The target is a RelE family toxin from a Streptomyces type II toxin-antitoxin system. Its site is a mostly helical surface where hydrophobic side chains lie among charged ones.

Target sequence: MQYTPEAERSLTRLAKADPAGIDQVLDSLNLLLRNPRPSGAHPYGPDQFRMRVGFYRVLYKIVSSKPLVIGVEHVGRTRTP

Starting antibody Fv: VH: QVQLQESGPGLVKPSETLSLTCTVSGFSISGNKWHWVRQAPGKGLEWLGVIKGKEYTEYNTPFTSRLTISVDTSKNQFSLKLSSVTAADTAVYYCARSNYFALDHWGQGTLVTVSS VL: EIVLTQSPDFQSVTPKEKVTITCRASQSVFRFLHWYQQKPDQSPKLLIKHADELVSGIPSRFSGSGSGTDFTLTINSLEAEDAATYYCQQTHITKSTFGQGTKLEIK

Backbone model:
């Protein structure tokens, strides 16, 4: 699993603010290592996908298939209270 | 208060299956992550695996062929089965809960000895 | 496969001294690093979650810092009851791991 510097900073900040929500995001990200195209992931450009986990939108790409490497490009909150 | 209690045989013969149950009280087993951790005498903590309801299980790599973790929601319990045990599996076994990453509640631990 | 390496393995310390324990991850775990205390014949007890969040009921002499790969547990003024073994744990990936432990004894 790879992260862009922006995705890493966002995960760090968001996990402090919303541990429960980011726990769910990390669970979903780890499950991509078993199935990189789950039913909830939608194409978002060449080899890019978006998935929604609670209030979060995650952009990722399949960097390689053998070995499977997932690249997380963006994690953002989609709603405000 | 959330309480976790391990139960099962304290003595297991080599090559047999180690079987433990963790009984959870004060909290529903649904919606949380439930872990098994062990500690060989005089050694450090070793994470064995986790179950999150029906969503997933995950095992520490050396145990993927021998370890099964399961949940029984009707009894509010989760369990561990470790097959083909050897003396190296002698340890104190802990069950634990995680809520948002950290293991914030632990059972008291139960010693399991693998001996002829 | 995230390996956590603690330092030191063992330290003999005098009461009221400041104690620092380090945990180094083989790859970034962001802030998903937690600290536990284990006294002899007892279950581990959570001290610090998310690198620096003190758990309710834990004395304020305990603190944590760090992110990424390098983390520190600090006991600002050691008390006799703090003699124990301390473990770090990462939960960044589902396959969690513990450090090897740091044993503190009172001189």
């Amino acid at each position: 699993m790879q992260y862009t510097p922006e995705a890493e900073r966002s995960l760090t900040r968001l996990a402090k603010a919303d541990p429960a929500g980011i726990d769910q995001v990390l669970d979903s990200l780890n499950l991509l290592l078993r199935n990189p195209r789950p039913s909830g992931a939608h194409p978002y450009g060449p080899d890019q996908f978006r998935m929604r986990v609670g209030f979060y939108r995650v952009l990722y790409k399949i960097v390689s298939s053998k070995p499977l490497v997932i690249g997380v490009e963006h994690v953002g909150r989609t709603r405000t209270p | 208060q959330v309480q976790l209690q391990e139960s099962g045989p304290g003595l297991v013969k080599p090559s047999e299956t180690l079987s433990l149950t963790c009984t959870v009280s004060g909290f529903s087993i649904s919606g949380n992550k439930w872990h098994w951790v062990r500690q060989a005498p005089g050694k450090g903590l070793e994470w064995l695996g986790v179950i999150k309801g029906k969503e997933y299980t995950e095992y520490n790599t050396p145990f993927t062929s021998r370890l099964t973790i399961s949940v029984d929601t009707s009894k509010n319990q989760f369990s561990l089965k470790l097959s083909s045990v050897t003396a190296a599996d002698t340890a104190v076994y802990y069950c634990a809960r995680s809520n948002y990453f950290a293991l914030d509640h632990w059972g008291q631990g139960t010693l399991v000895t693998v001996s002829s | 496969e995230i390996v956590l390496t603690q330092s030191p393995d063992f330290q003999s310390v005098t009461p009221k001294e400041k104690v620092t324990i380090t945990c180094r991850a083989s790859q970034s775990v962001f802030r998903f690093l937690h600290w536990y205390q284990q006294k002899p014949d007892q279950s581990p007890k959570l001290l610090i979650k998310h690198a620096d969040e003190l758990v309710s009921g834990i004395p304020s002499r305990f603190s944590g810092s760090g992110s990424g790969t390098d983390f520190t547990l600090t006991i600002n003024s050691l008390e006799a009851e703090d003699a124990a073994t301390y473990y770090c744990q990462q939960t960044h990936i589902t396959k969690s791991t513990f450090g090897q432990g740091t044993k503190l004894e009172i001189k």

All structures here are computed, and every effect on binding is a prediction drawn from the modelled interface, with nothing measured. Numbering is sequential along each chain. Antibody residues are marked heavy-chain or light-chain, and all others belong to the target.

In the first round, heavy-chain phenylalanine 101 to leucine, in CDR-H3, is predicted to bind far more weakly than the start. The ring lies against target Pro19, Ile22, Asp23 and Leu26, whereas leucine reaches only Asp23 and Leu26. A backbone hydrogen bond from heavy-chain Thr57 to Arg34 also disappears, so the cost may extend beyond local packing.

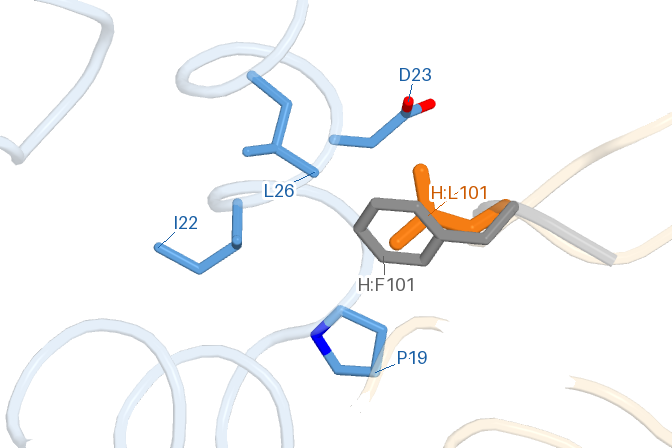
Heavy-chain phenylalanine 101 (gray) to leucine (orange), with target Pro19, Ile22, Asp23 and Leu26 (blue). In every panel, a dashed line is a polar contact in that particular model; the text follows the consensus of the predictions, so the two can differ.

Mutating heavy-chain tyrosine 56 to arginine, in CDR-H2, makes the modelled interaction much weaker. Tyrosine hydrogen-bonds to Asp27 and rests against it and Leu31. Arginine forms a salt bridge with Asp27 but leaves Leu31. The links from heavy-chain Thr57 to Arg34 and light-chain Asp52 to Lys16 also go, perhaps outweighing the new charge pair.

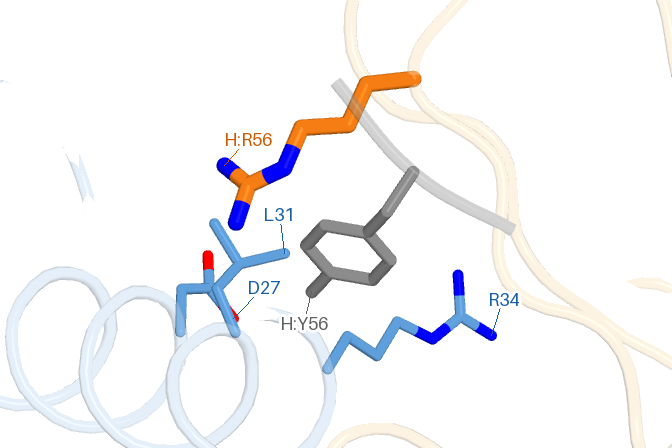
Heavy-chain tyrosine 56 to arginine, with target Asp27, Leu31 and Arg34.

Light-chain phenylalanine 32 to glycine, in CDR-L1, gives a far poorer predicted binder. The ring covers Ala15 and Leu26, while glycine makes no lasting contact, probably leaving this hydrophobic patch poorly buried.

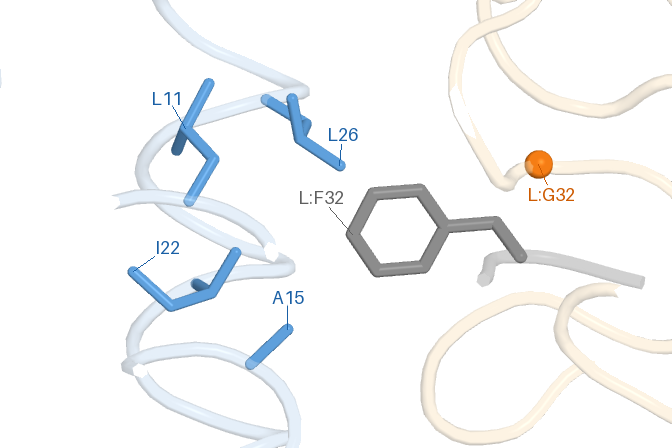
Light-chain phenylalanine 32 to glycine, with target Leu11, Ala15, Ile22 and Leu26.

With heavy-chain tyrosine 56 to alanine, predicted binding falls sharply. The methyl group replaces neither the hydrogen bond to Asp27 nor the packing against Asp27 and Leu31, contacts on which the starting design may depend.

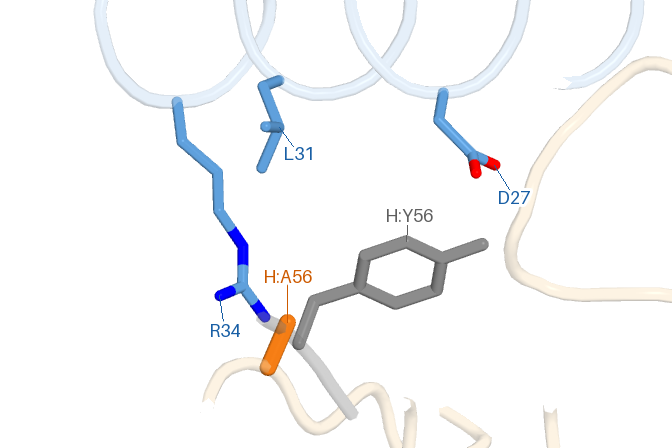
Heavy-chain tyrosine 56 to alanine, with target Asp27, Leu31 and Arg34.

Light-chain aspartate 52 to tyrosine, in CDR-L2, is predicted to bind much more weakly. A salt bridge with Lys16 gives way to a neutral ring that only grazes it. Light-chain Arg31 no longer sits near the like charge of Lys16, but any relief seems too small to compensate. The start remains the best design so far.

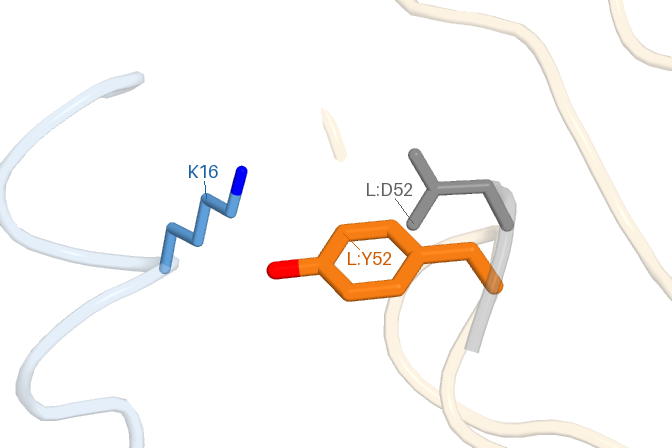
Light-chain aspartate 52 to tyrosine, with target Lys16.

Light-chain phenylalanine 30 to isoleucine, in CDR-L1, is predicted to bind more tightly and is carried forward. Both side chains sit against Tyr3, Glu8 and Leu11, so the contacts alone do not explain the gain. The smaller, branched residue may simply fit there more comfortably.

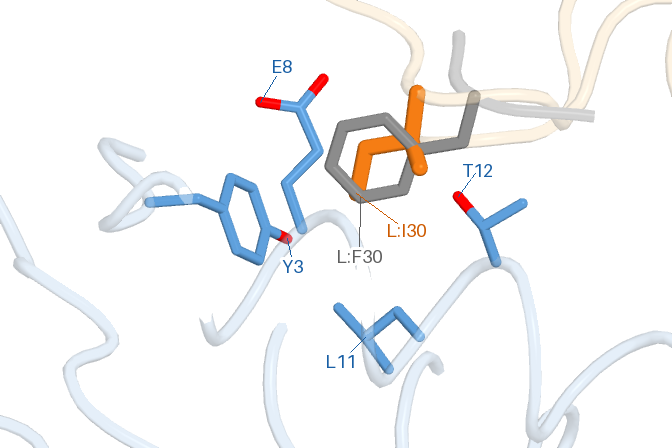
Light-chain phenylalanine 30 to isoleucine, with target Tyr3, Glu8, Leu11 and Thr12.

On that design, light-chain histidine 92 to leucine, in CDR-L3, strengthens the modelled interaction and is also kept. Leucine gives up histidine's hydrogen bond to Tyr3 but retains the packing against that residue and a backbone hydrogen bond to Asn30. A nonpolar partner for the tyrosine ring appears to be worth more than the polar bond.

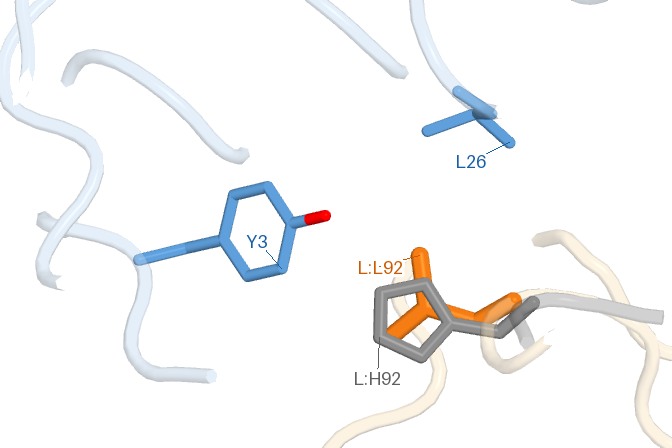
Light-chain histidine 92 to leucine, with target Tyr3 and Leu26.

The next round, light-chain leucine 92 to serine, yields a poorer predicted binder than the best design so far. The backbone bond to Asn30 survives, but the small polar side chain loses Tyr3, which supports the idea that covering this ring matters. Leucine stays.

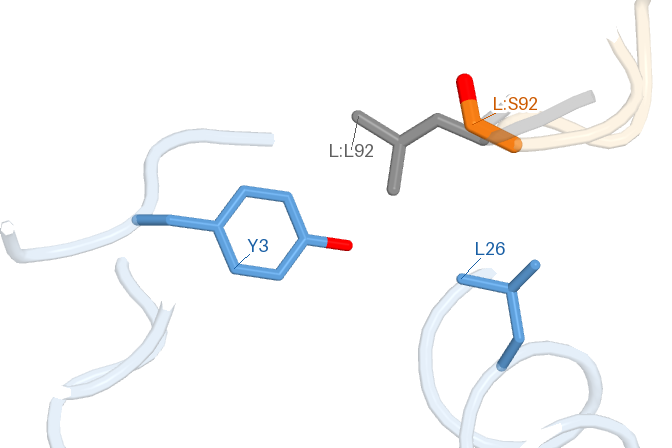
Light-chain leucine 92 to serine, with target Tyr3 and Leu26.

Heavy-chain lysine 54 to asparagine, in CDR-H2, leaves predicted binding about the same and is not kept. Neither residue holds a contact with the target. Elsewhere, light-chain Thr94 gains a hydrogen bond to Asn30 and light-chain Ile30 loses Leu11, changes that may offset each other.

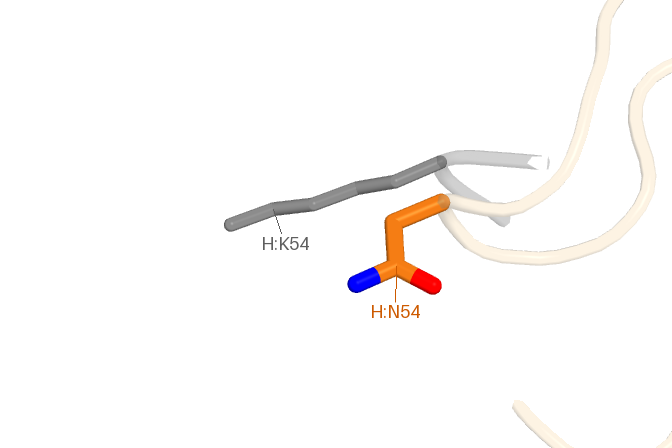
Heavy-chain lysine 54 to asparagine, with no target residue near enough to draw.

Changing light-chain valine 55 to isoleucine, in CDR-L2, makes little difference to the modelled interaction. Neither side chain consistently reaches the target, so the extra carbon presumably has nothing to bury there. Valine remains.

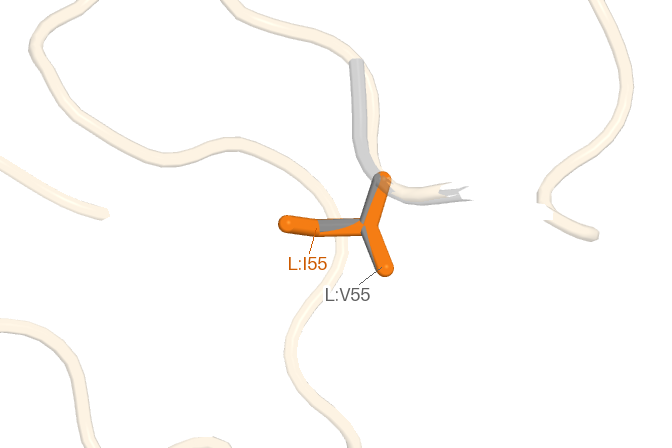
Light-chain valine 55 to isoleucine, with no target residue close enough to show.

Light-chain arginine 31 to alanine, in CDR-L1, gives a comparable predicted binder and is set aside. Alanine still touches Thr12, suggesting that this contact needs neither length nor charge. Meanwhile, light-chain Glu53 comes against Lys16, and light-chain Thr94 loses its packing with Asn30.

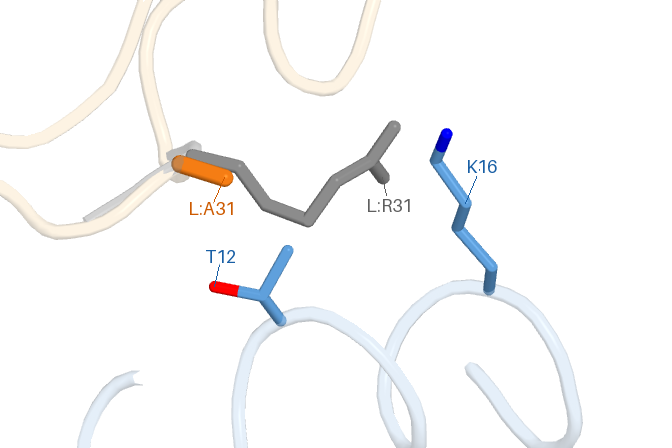
Light-chain arginine 31 to alanine, with target Thr12 and Lys16.

After light-chain isoleucine 93 to serine, in CDR-L3, predicted binding is essentially unchanged. Both residues merely brush Asn30, which probably explains why size and polarity matter so little. Isoleucine is retained.

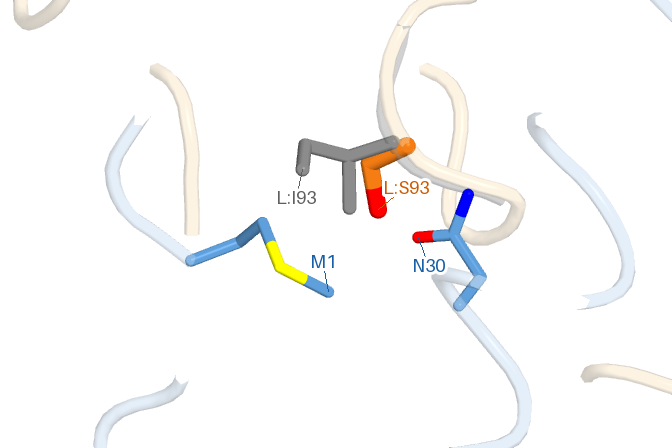
Light-chain isoleucine 93 to serine, with target Met1 and Asn30.

Heavy-chain tyrosine 56 to isoleucine is predicted to bind about as tightly as the best design so far, and is not adopted. The hydrogen bond and packing with Asp27 vanish with nothing in their place, so contacts do not explain why isoleucine fares differently from alanine. The background may matter: alanine and arginine enter the starting design, where tyrosine also touches Leu31 and the light-chain mutations are absent.

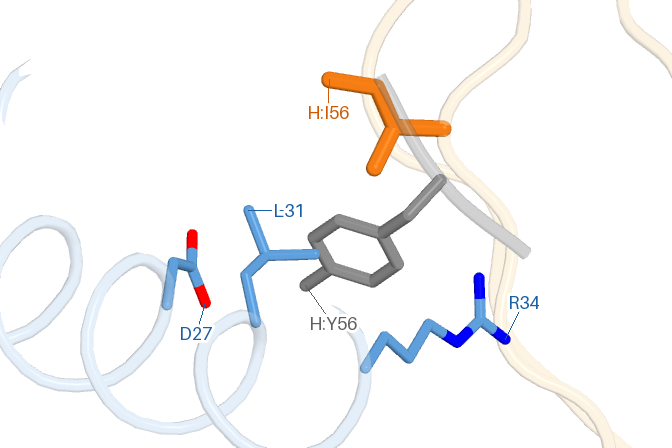
Heavy-chain tyrosine 56 to isoleucine, with target Asp27, Leu31 and Arg34.

With heavy-chain glutamate 58 to aspartate, in CDR-H2, the modelled interaction holds about level. The shorter acid keeps the salt bridge with Arg34, whose flexible side chain can plausibly absorb the difference in reach. Glutamate stays.

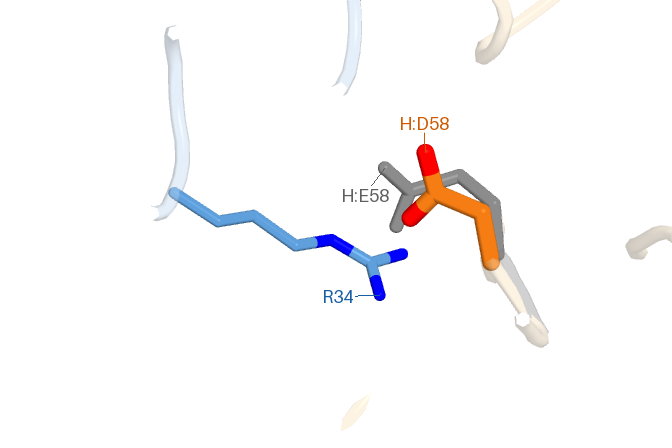
Heavy-chain glutamate 58 to aspartate, with target Arg34.

Heavy-chain phenylalanine 101 to tyrosine produces a similar predicted binder and is not carried forward. In this background, phenylalanine rests only on Pro19. Tyrosine instead lies against Asp23 and Leu26 and hydrogen-bonds to the Asp23 backbone, while light-chain Thr94 gains a hydrogen bond to Asn30. The trade appears roughly even.

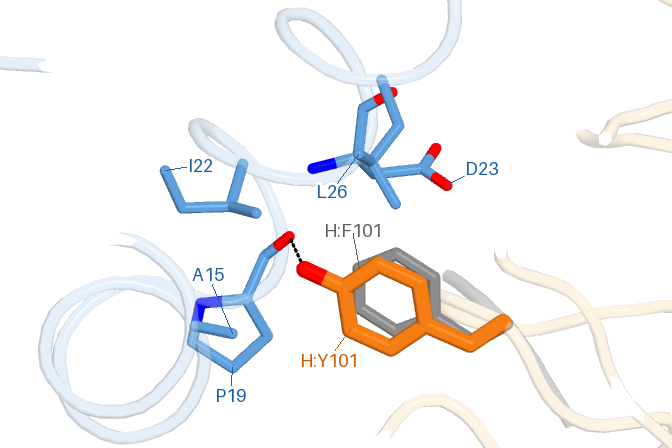
Heavy-chain phenylalanine 101 to tyrosine, with target Ala15, Pro19, Ile22, Asp23 and Leu26.

Mutating heavy-chain phenylalanine 101 to valine hardly alters predicted binding, and phenylalanine remains. Valine contacts Asp23 in place of Pro19, and heavy-chain Tyr100 loses Asp23. The contrast with leucine in the first round may arise because the ring is less engaged here, leaving less to lose.

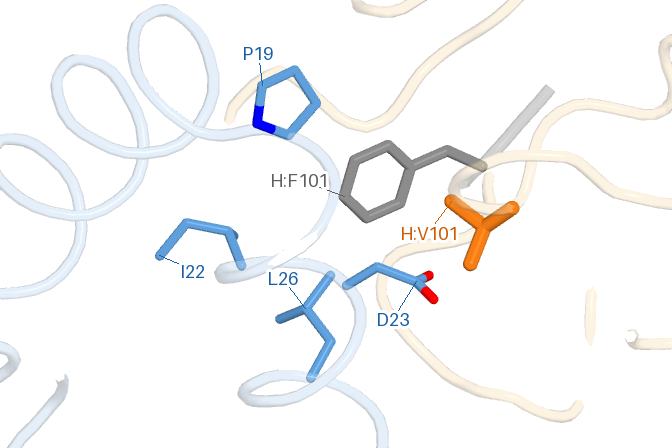
Heavy-chain phenylalanine 101 to valine, with target Pro19, Ile22, Asp23 and Leu26.

The best design overall combines light-chain phenylalanine 30 to isoleucine with light-chain histidine 92 to leucine. It is predicted to bind far more tightly than the start, and its interface is modelled with confidence.

Final Fv: VH: QVQLQESGPGLVKPSETLSLTCTVSGFSISGNKWHWVRQAPGKGLEWLGVIKGKEYTEYNTPFTSRLTISVDTSKNQFSLKLSSVTAADTAVYYCARSNYFALDHWGQGTLVTVSS VL: EIVLTQSPDFQSVTPKEKVTITCRASQSVIRFLHWYQQKPDQSPKLLIKHADELVSGIPSRFSGSGSGTDFTLTINSLEAEDAATYYCQQTLITKSTFGQGTKLEIK

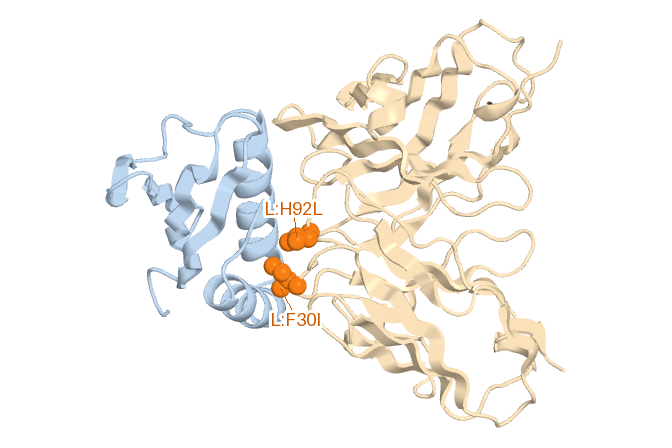
The final complex, with the target pale blue, the antibody pale orange and the mutated side chains as orange spheres.

The predictions favor hydrophobic light-chain residues over the target's nonpolar surface: isoleucine at 30 against Tyr3 and Leu11, leucine at 92 against Tyr3, and phenylalanine at 32 over Ala15, Ile22 and Leu26. They disfavor cutting these back to glycine at light-chain 32 or serine at light-chain 92. They also prefer aspartate to tyrosine at light-chain 52, although its salt bridge with Lys16 is absent from the final model.

The heavy chain supplies complementary charge. Heavy-chain Lys33 pairs with Asp23 and Asp27, and heavy-chain Lys52 with Asp27, though neither is tested by mutation. Either acid at heavy-chain 58 suits Arg34. Heavy-chain Tyr56 and Phe101 are reasonable defaults: the improved design tolerates some replacements, but arginine or alanine at 56 and leucine at 101 carry large predicted costs in the starting design. The mutations tried at heavy-chain 54 and light-chain 31, 55 and 93 offer no clear predicted gain, which comes instead from fitting aliphatic side chains around target Tyr3.